# Reading a nanobody's interface with an enoyl-CoA hydratase

The starting design is a nanobody that sits on a patch made mostly of loops on its target, a short-chain enoyl-CoA hydratase from Pseudomonadota. Every structure here is predicted, and every statement about binding is inferred from those structures, not measured.

Target: MNMDAEIEDLVLVDFDDRGDAGRIARVTFNNPEKRNALGVGGKQRFINVMTELRHDTSLRALVITGAGNKSFVGGSNLADMRHYNPADGHAASTKTHYACDSVRTFPVPVIARINGYCFGSGMEIAAAADMRVAADHAKFGMPETRFGIPSGMEAALLPRLIGWGKAVELVLTGDHIDAEEAQRIGFLQKLVPYSELDLAIEGWIDSLLSCGQNAIRVQKRLINDWERMAITDAAKVGIEAIASCYATDEPRTLMNAFLNRKKG

Starting nanobody: QVQLQESGGGLVQPGGSLRLSCAASGSISGILSTGWYRQAPGKQREQVATIFDRGGIYYADSVKGRFTISRDNAKNTVYLQMNSLKPEDTAVYYCNADYYDRVTGFEESWGQGTQVTVSS

Predicted structure:
Amino acid sequence: MNMDAEIEDLVLVDFDDRGDAGRIARVTFNNPEKRNALGVGGKQRFINVMTELRHDTSLRALVITGAGNKSFVGGSNLADMRHYNPADGHAASTKTHYACDSVRTFPVPVIARINGYCFGSGMEIAAAADMRVAADHAKFGMPETRFGIPSGMEAALLPRLIGWGKAVELVLTGDHIDAEEAQRIGFLQKLVPYSELDLAIEGWIDSLLSCGQNAIRVQKRLINDWERMAITDAAKVGIEAIASCYATDEPRTLMNAFLNRKKG
Amino acid sequence: QVQLQESGGGLVQPGGSLRLSCAASGSISGILSTGWYRQAPGKQREQVATIFDRGGIYYADSVKGRFTISRDNAKNTVYLQMNSLKPEDTAVYYCNADYYDRVTGFEESWGQGTQVTVSS
């Protein structure tokens, strides 16, 4: 058994080729016998995959999902964690942050295809995505306090996504919510039966493929800036970003295409 | 904790039917899904059917249309009705549940297995 080959199988990469329009990547957490729990090795493999993919200029979007029909990411590996000293806890939490940050800062839109259980680091990774669709049997929660540690990294994204009160409830109680509640509070943009997950995503893909490729990448960077800036500063950055888009052919090409449709 | 007890296996001819039962006991209010896996000699265990707490159902392609999973909440029992059985359905069938335990968090339980043999 090759340990490196076994780690590589923990996260799978596939592509959906759309010809001249570019490619859609699919990244799959592949530990279904453990409900796709992510240990340190799985998180590092995911970080490496995202690092390689971020340089692929043919990508128009990326979909993250779990293998099988039960779990997106069921959390971290408790069997390992129960032996951690403080240095181990720091290192593992750093990996969780880097995994989430690789999603949040990915240069094209990232869609979370939440095929089932979405707990702990799984909910953090999903929160880092740009948009989320879930199967109607999915469950969500931040159970860390039940194990004597806080929800500390990208759990901080939850208040802006679902409101302060619900975010605090989840991280303090460790209770889970079902997919209907996750949609009601704004965590999910779409909720469908498991068998309809890919159809639901196709609508978003069609919209994204109709947009300027450079404009989308610029927009993703601005969205990240909005999280860190006062509105006035974000507006100034936006002015420069818009101006930079006019140094490409995209605005002329797409605006002419739109105006020609109106003539016809 | 959740304990699972299977029953209903046996020997049957091709084309026949069997009904497996899985009775759950213990901390059953936290069950998120219950289902059936099977393992034939020399093969990996494979998911056969799962019923989720909100009612969604999954079937493996190899059994779709022939097997039906159902749940009786009053008896805390999940059933697998197996019709039109084929020799390739011969395996040990295991009940499995995923559940959320108030103390230990996410857990799973397995039954002991029940043998299903389909032969002339």

Residues are numbered sequentially along each chain, not by an antibody scheme. The nanobody's Leu32, Ser33, Asp98 and Phe106 gather around target Tyr117, while its Tyr37, Asn96 and Asp98 make polar contacts with target Lys70. CDR2 forms salt bridges with target Lys139, Asp178 and Glu180, and CDR3 reaches target Arg146 and His176. This design is our first running best.

## CDR2 and the target's acidic patch

What happens if we make Arg54Tyr and Tyr58Ser together in CDR2? The mutant is far less likely to bind, by the model, and the starting design stays. Arg54 forms salt bridges with target Asp178 and Glu180, and Tyr58 rests against target Asn69. The mutant cannot be placed reliably, so its contacts are unknown. Losing either the charge or the packing could matter, and we cannot separate the two.

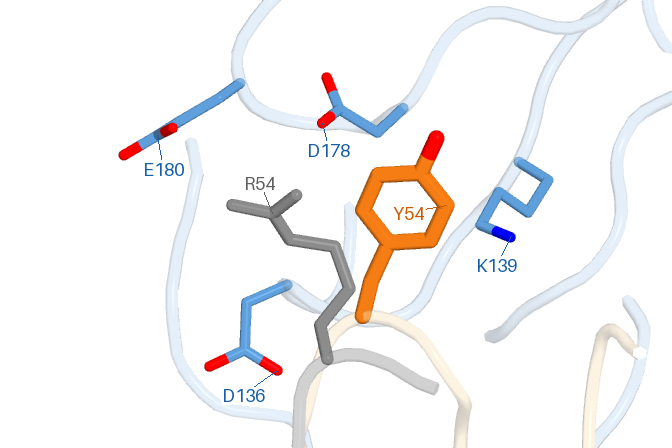
Arg54Tyr near target Asp178 and Glu180, with the old side chain in gray, the new one in orange and target residues in blue. In every panel, a dashed line is a polar contact in that particular model; a bond that most other predictions lack is treated as absent in the text.

## CDR3 beside target Arg146

How does a larger ring in CDR3, Tyr100Trp, fare? Predicted affinity rises, and this mutant becomes the running best. The tyrosine lies against target Arg146 and His176. Tryptophan keeps both and also reaches target Phe119, Pro143 and Asp175, while the binder's Asp101 gains a backbone hydrogen bond to Arg146. The broader indole probably covers surface that tyrosine leaves exposed.

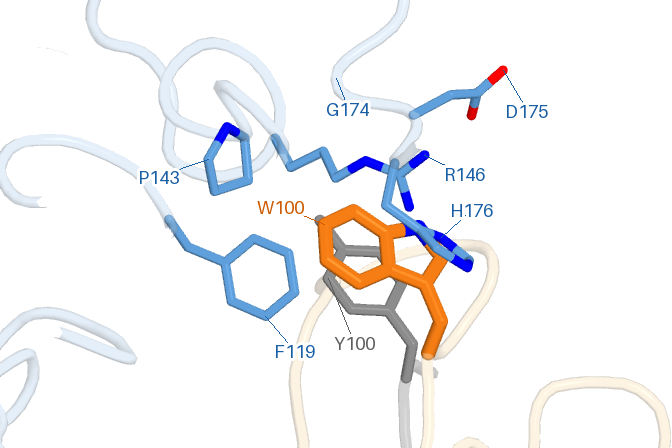
Tyr100Trp among target Phe119, Pro143, Arg146, Asp175 and His176.

## Around target Tyr117 and Lys70

What about Ser33Arg in CDR1? It is strongly disfavored by the calculation, and we keep serine. Ser33 hydrogen-bonds to target Tyr117, whereas the mutant has no dependable modelled pose. A plausible reading is that arginine is too long for this spot and brings positive charge toward target Arg35 and Lys70.

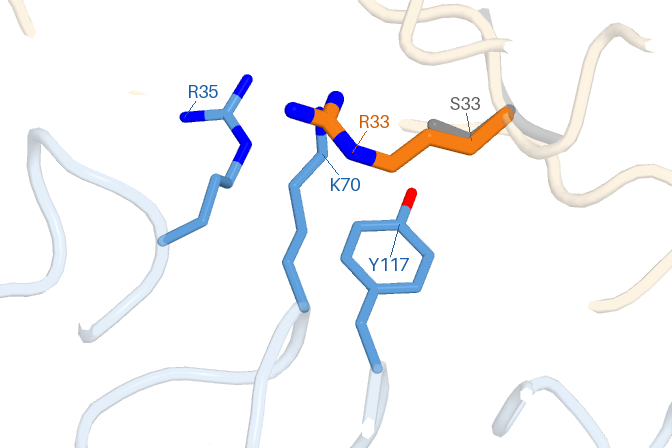
Ser33Arg, laid onto the earlier design's pose, with target Arg35, Lys70 and Tyr117.

Suppose we pair Ser33Leu with Asp98Asn in CDR3? Predicted affinity falls sharply, so neither is kept. In the running best, Asp98 forms salt bridges with target Arg35 and Lys70 and, like Ser33, hydrogen-bonds to target Tyr117. With no trustworthy placement of the mutant, we can only reason from chemistry: leucine replaces a hydroxyl with nonpolar bulk, and asparagine removes a charge. Either or both may be responsible.

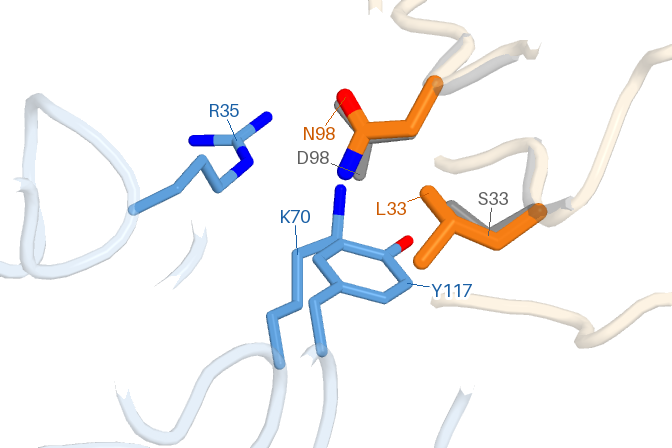
Ser33Leu and Asp98Asn, overlaid on the earlier design's pose, with target Arg35, Lys70 and Tyr117.

What do you expect from Arg54Lys in CDR2 with Phe106Leu in CDR3? The pair is predicted to stabilize the complex, and both enter the running best. Lys54 keeps the salt bridge to target Asp178 but gives up the one to Glu180. Leu106 touches target Arg35, Tyr117 and Phe119, just as phenylalanine does, and the binder's Thr50 loses its packing against target Lys70. These contacts do not explain the gain, and neither substitution can be credited alone.

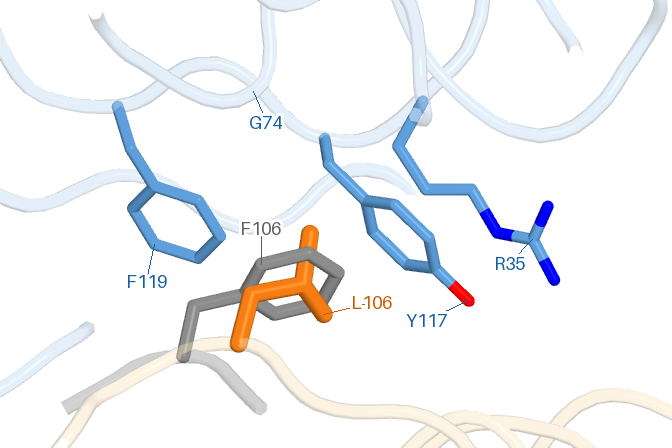
Phe106Leu beside target Arg35, Tyr117 and Phe119.

How does Asp98Ser do on its own? Predicted affinity is lower, so aspartate stays. Serine still lies against target Tyr117 and hydrogen-bonds to target Lys70, but aspartate's salt bridges to Arg35 and Lys70 are gone, as is its hydrogen bond to Tyr117. The binder's Glu108 picks up a salt bridge to Lys70, apparently without making up the difference. This suggests that a negative charge is useful at position 98 itself.

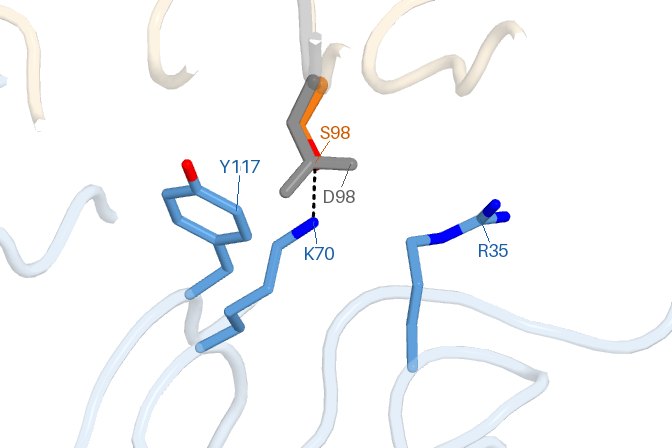
Asp98Ser with target Arg35, Lys70 and Tyr117.

And if we put a negative charge in CDR1, with Ser33Asp? Predicted affinity is about the same, and the running best keeps serine. Aspartate preserves the hydrogen bond to target Tyr117 and adds packing and a salt bridge with target Lys70, but the binder's Asp98 loses its own hydrogen bond to Tyr117. Gain and loss may cancel. Set beside the arginine and leucine mutants, this suggests that position 33 suits short, polar side chains.

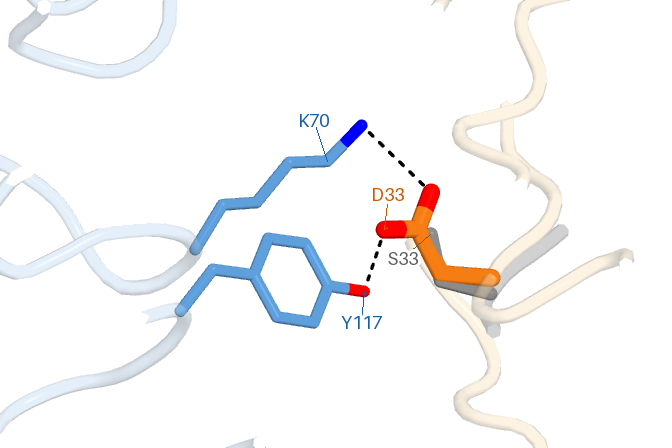
Ser33Asp beside target Lys70 and Tyr117.

What does the same charge do in CDR3, as Asn96Asp? The calculation shows no clear preference, so Asn96 remains. In the running best, asparagine hydrogen-bonds to target Arg35 and Lys70. Aspartate exchanges those bonds for a salt bridge to Lys70, and the framework's Tyr37 loses its hydrogen bond to that lysine. Again, a new salt bridge seems to rearrange the polar network more than add to it.

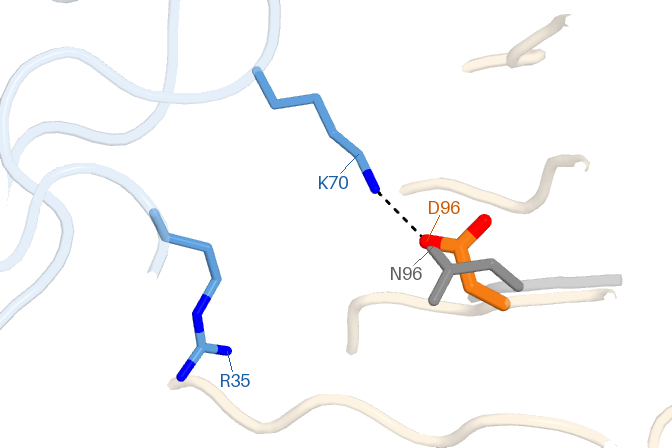
Asn96Asp with target Arg35 and Lys70.

What follows from Leu32Phe in CDR1? This mutant is more likely to bind, by the model, and takes over as the running best. Leucine contacts target Tyr117 and Lys139, and phenylalanine extends that contact to target Phe119 and His176. A flat ring plausibly suits these aromatic neighbors. The binder's Lys54 now sits close to the like-charged target Lys139, but the added packing appears to outweigh any repulsion.

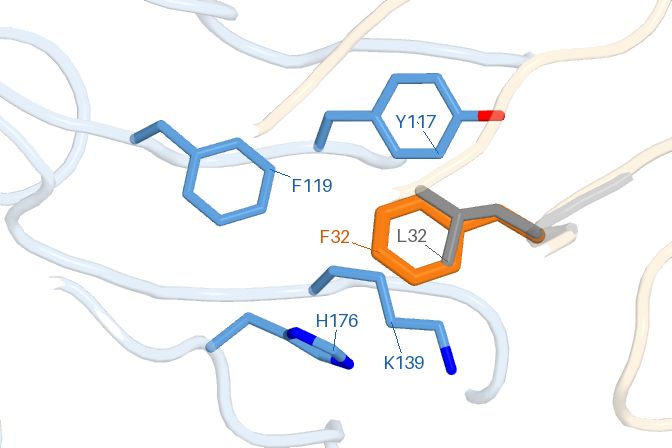
Leu32Phe among target Tyr117, Phe119, Lys139 and His176.

## CDR3 along the target's helix

Does Thr104Ser, which removes a methyl group, make a difference? Predicted affinity is essentially unchanged, and threonine stays. Both side chains only graze target Phe147, so the methyl probably contributes little.

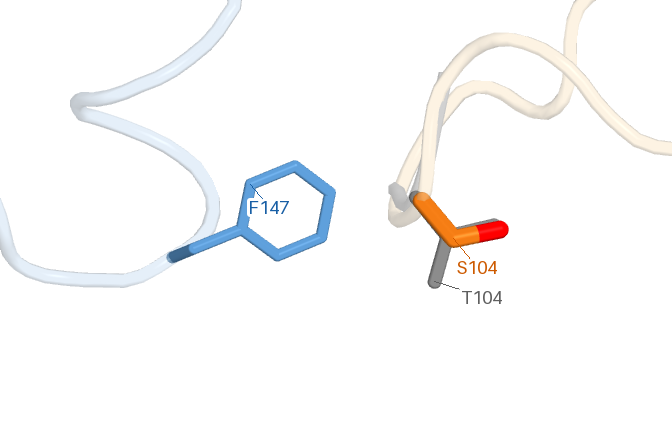
Thr104Ser next to target Phe147.

What about adding a carbon next door, with Val103Ile? The mutant is about as likely to bind, by the model, and we keep valine. Like valine, isoleucine hardly reaches target Arg146, and the extra length finds no new partner.

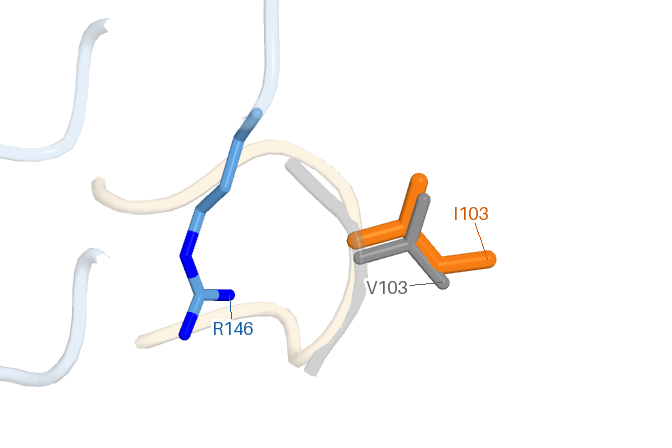
Val103Ile next to target Arg146.

How does Trp100His compare? It is predicted to destabilize the complex, so tryptophan remains. In the running best, the indole spreads over target Phe119, Arg146, Asp175 and His176. Histidine hydrogen-bonds to Arg146 but packs only against His176. Since tryptophan comes out ahead of both tyrosine and histidine, broad coverage seems to be what counts here.

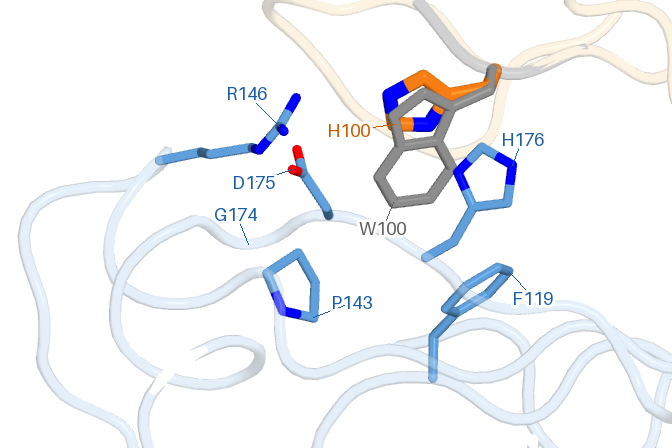
Trp100His with target Phe119, Arg146, Asp175 and His176.

What if Thr104Val swaps a hydroxyl for a methyl? Predicted affinity holds about level, and the running best is unchanged. Valine settles against target Phe147, which threonine merely brushes. With serine, threonine and valine faring alike, this contact looks peripheral.

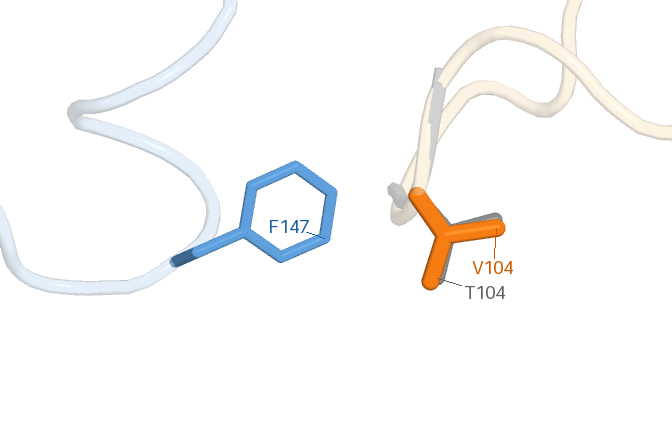
Thr104Val beside target Phe147.

## CDR2 beside target Lys70

Where does Thr50Ile leave us? It is neither clearly favored nor disfavored by the calculation, so Thr50 stays. Threonine makes only glancing contact with target Lys70, while isoleucine rests against it. Nonpolar contact may add little to a lysine already held by polar partners.

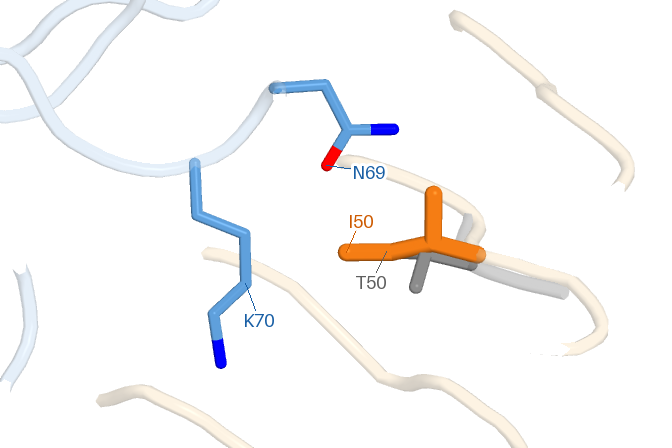
Thr50Ile near target Asn69 and Lys70.

## The whole interface

The best design overall carries Leu32Phe, Arg54Lys, Tyr100Trp and Phe106Leu. Its predicted affinity is much higher than the starting design's, and its interface is modelled with confidence.

Final nanobody: QVQLQESGGGLVQPGGSLRLSCAASGSISGIFSTGWYRQAPGKQREQVATIFDKGGIYYADSVKGRFTISRDNAKNTVYLQMNSLKPEDTAVYYCNADYWDRVTGLEESWGQGTQVTVSS

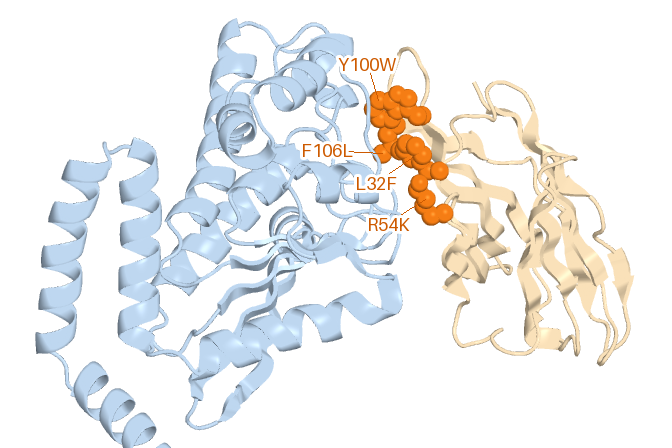
The whole final complex, with the target in pale blue, the nanobody in pale orange and the side chains that differ from the start as orange spheres.

So what does this target want from a binder? The predictions favor broad aromatic side chains over target Phe119 and His176, supplied by phenylalanine at binder position 32 and tryptophan at 100. They also favor aspartate at 98, paired with target Arg35 and Lys70, and a short polar residue at 33 that hydrogen-bonds to target Tyr117. The binder's Tyr37 and Asn96 complete the network around Lys70. Lysine at 54, facing target Asp178, and leucine at 106, against target Tyr117 and Phe119, are favored as a pair.

The predictions argue against arginine at 33, serine at 98 and a smaller ring at 100, and against the combinations Arg54Tyr with Tyr58Ser and Ser33Leu with Asp98Asn. Extra acids at 33 or 96, and extra nonpolar surface at 50, 103 or 104, bring no clear predicted benefit. The approach the calculation favors is to preserve the polar network around target Lys70 and widen the aromatic packing beside it.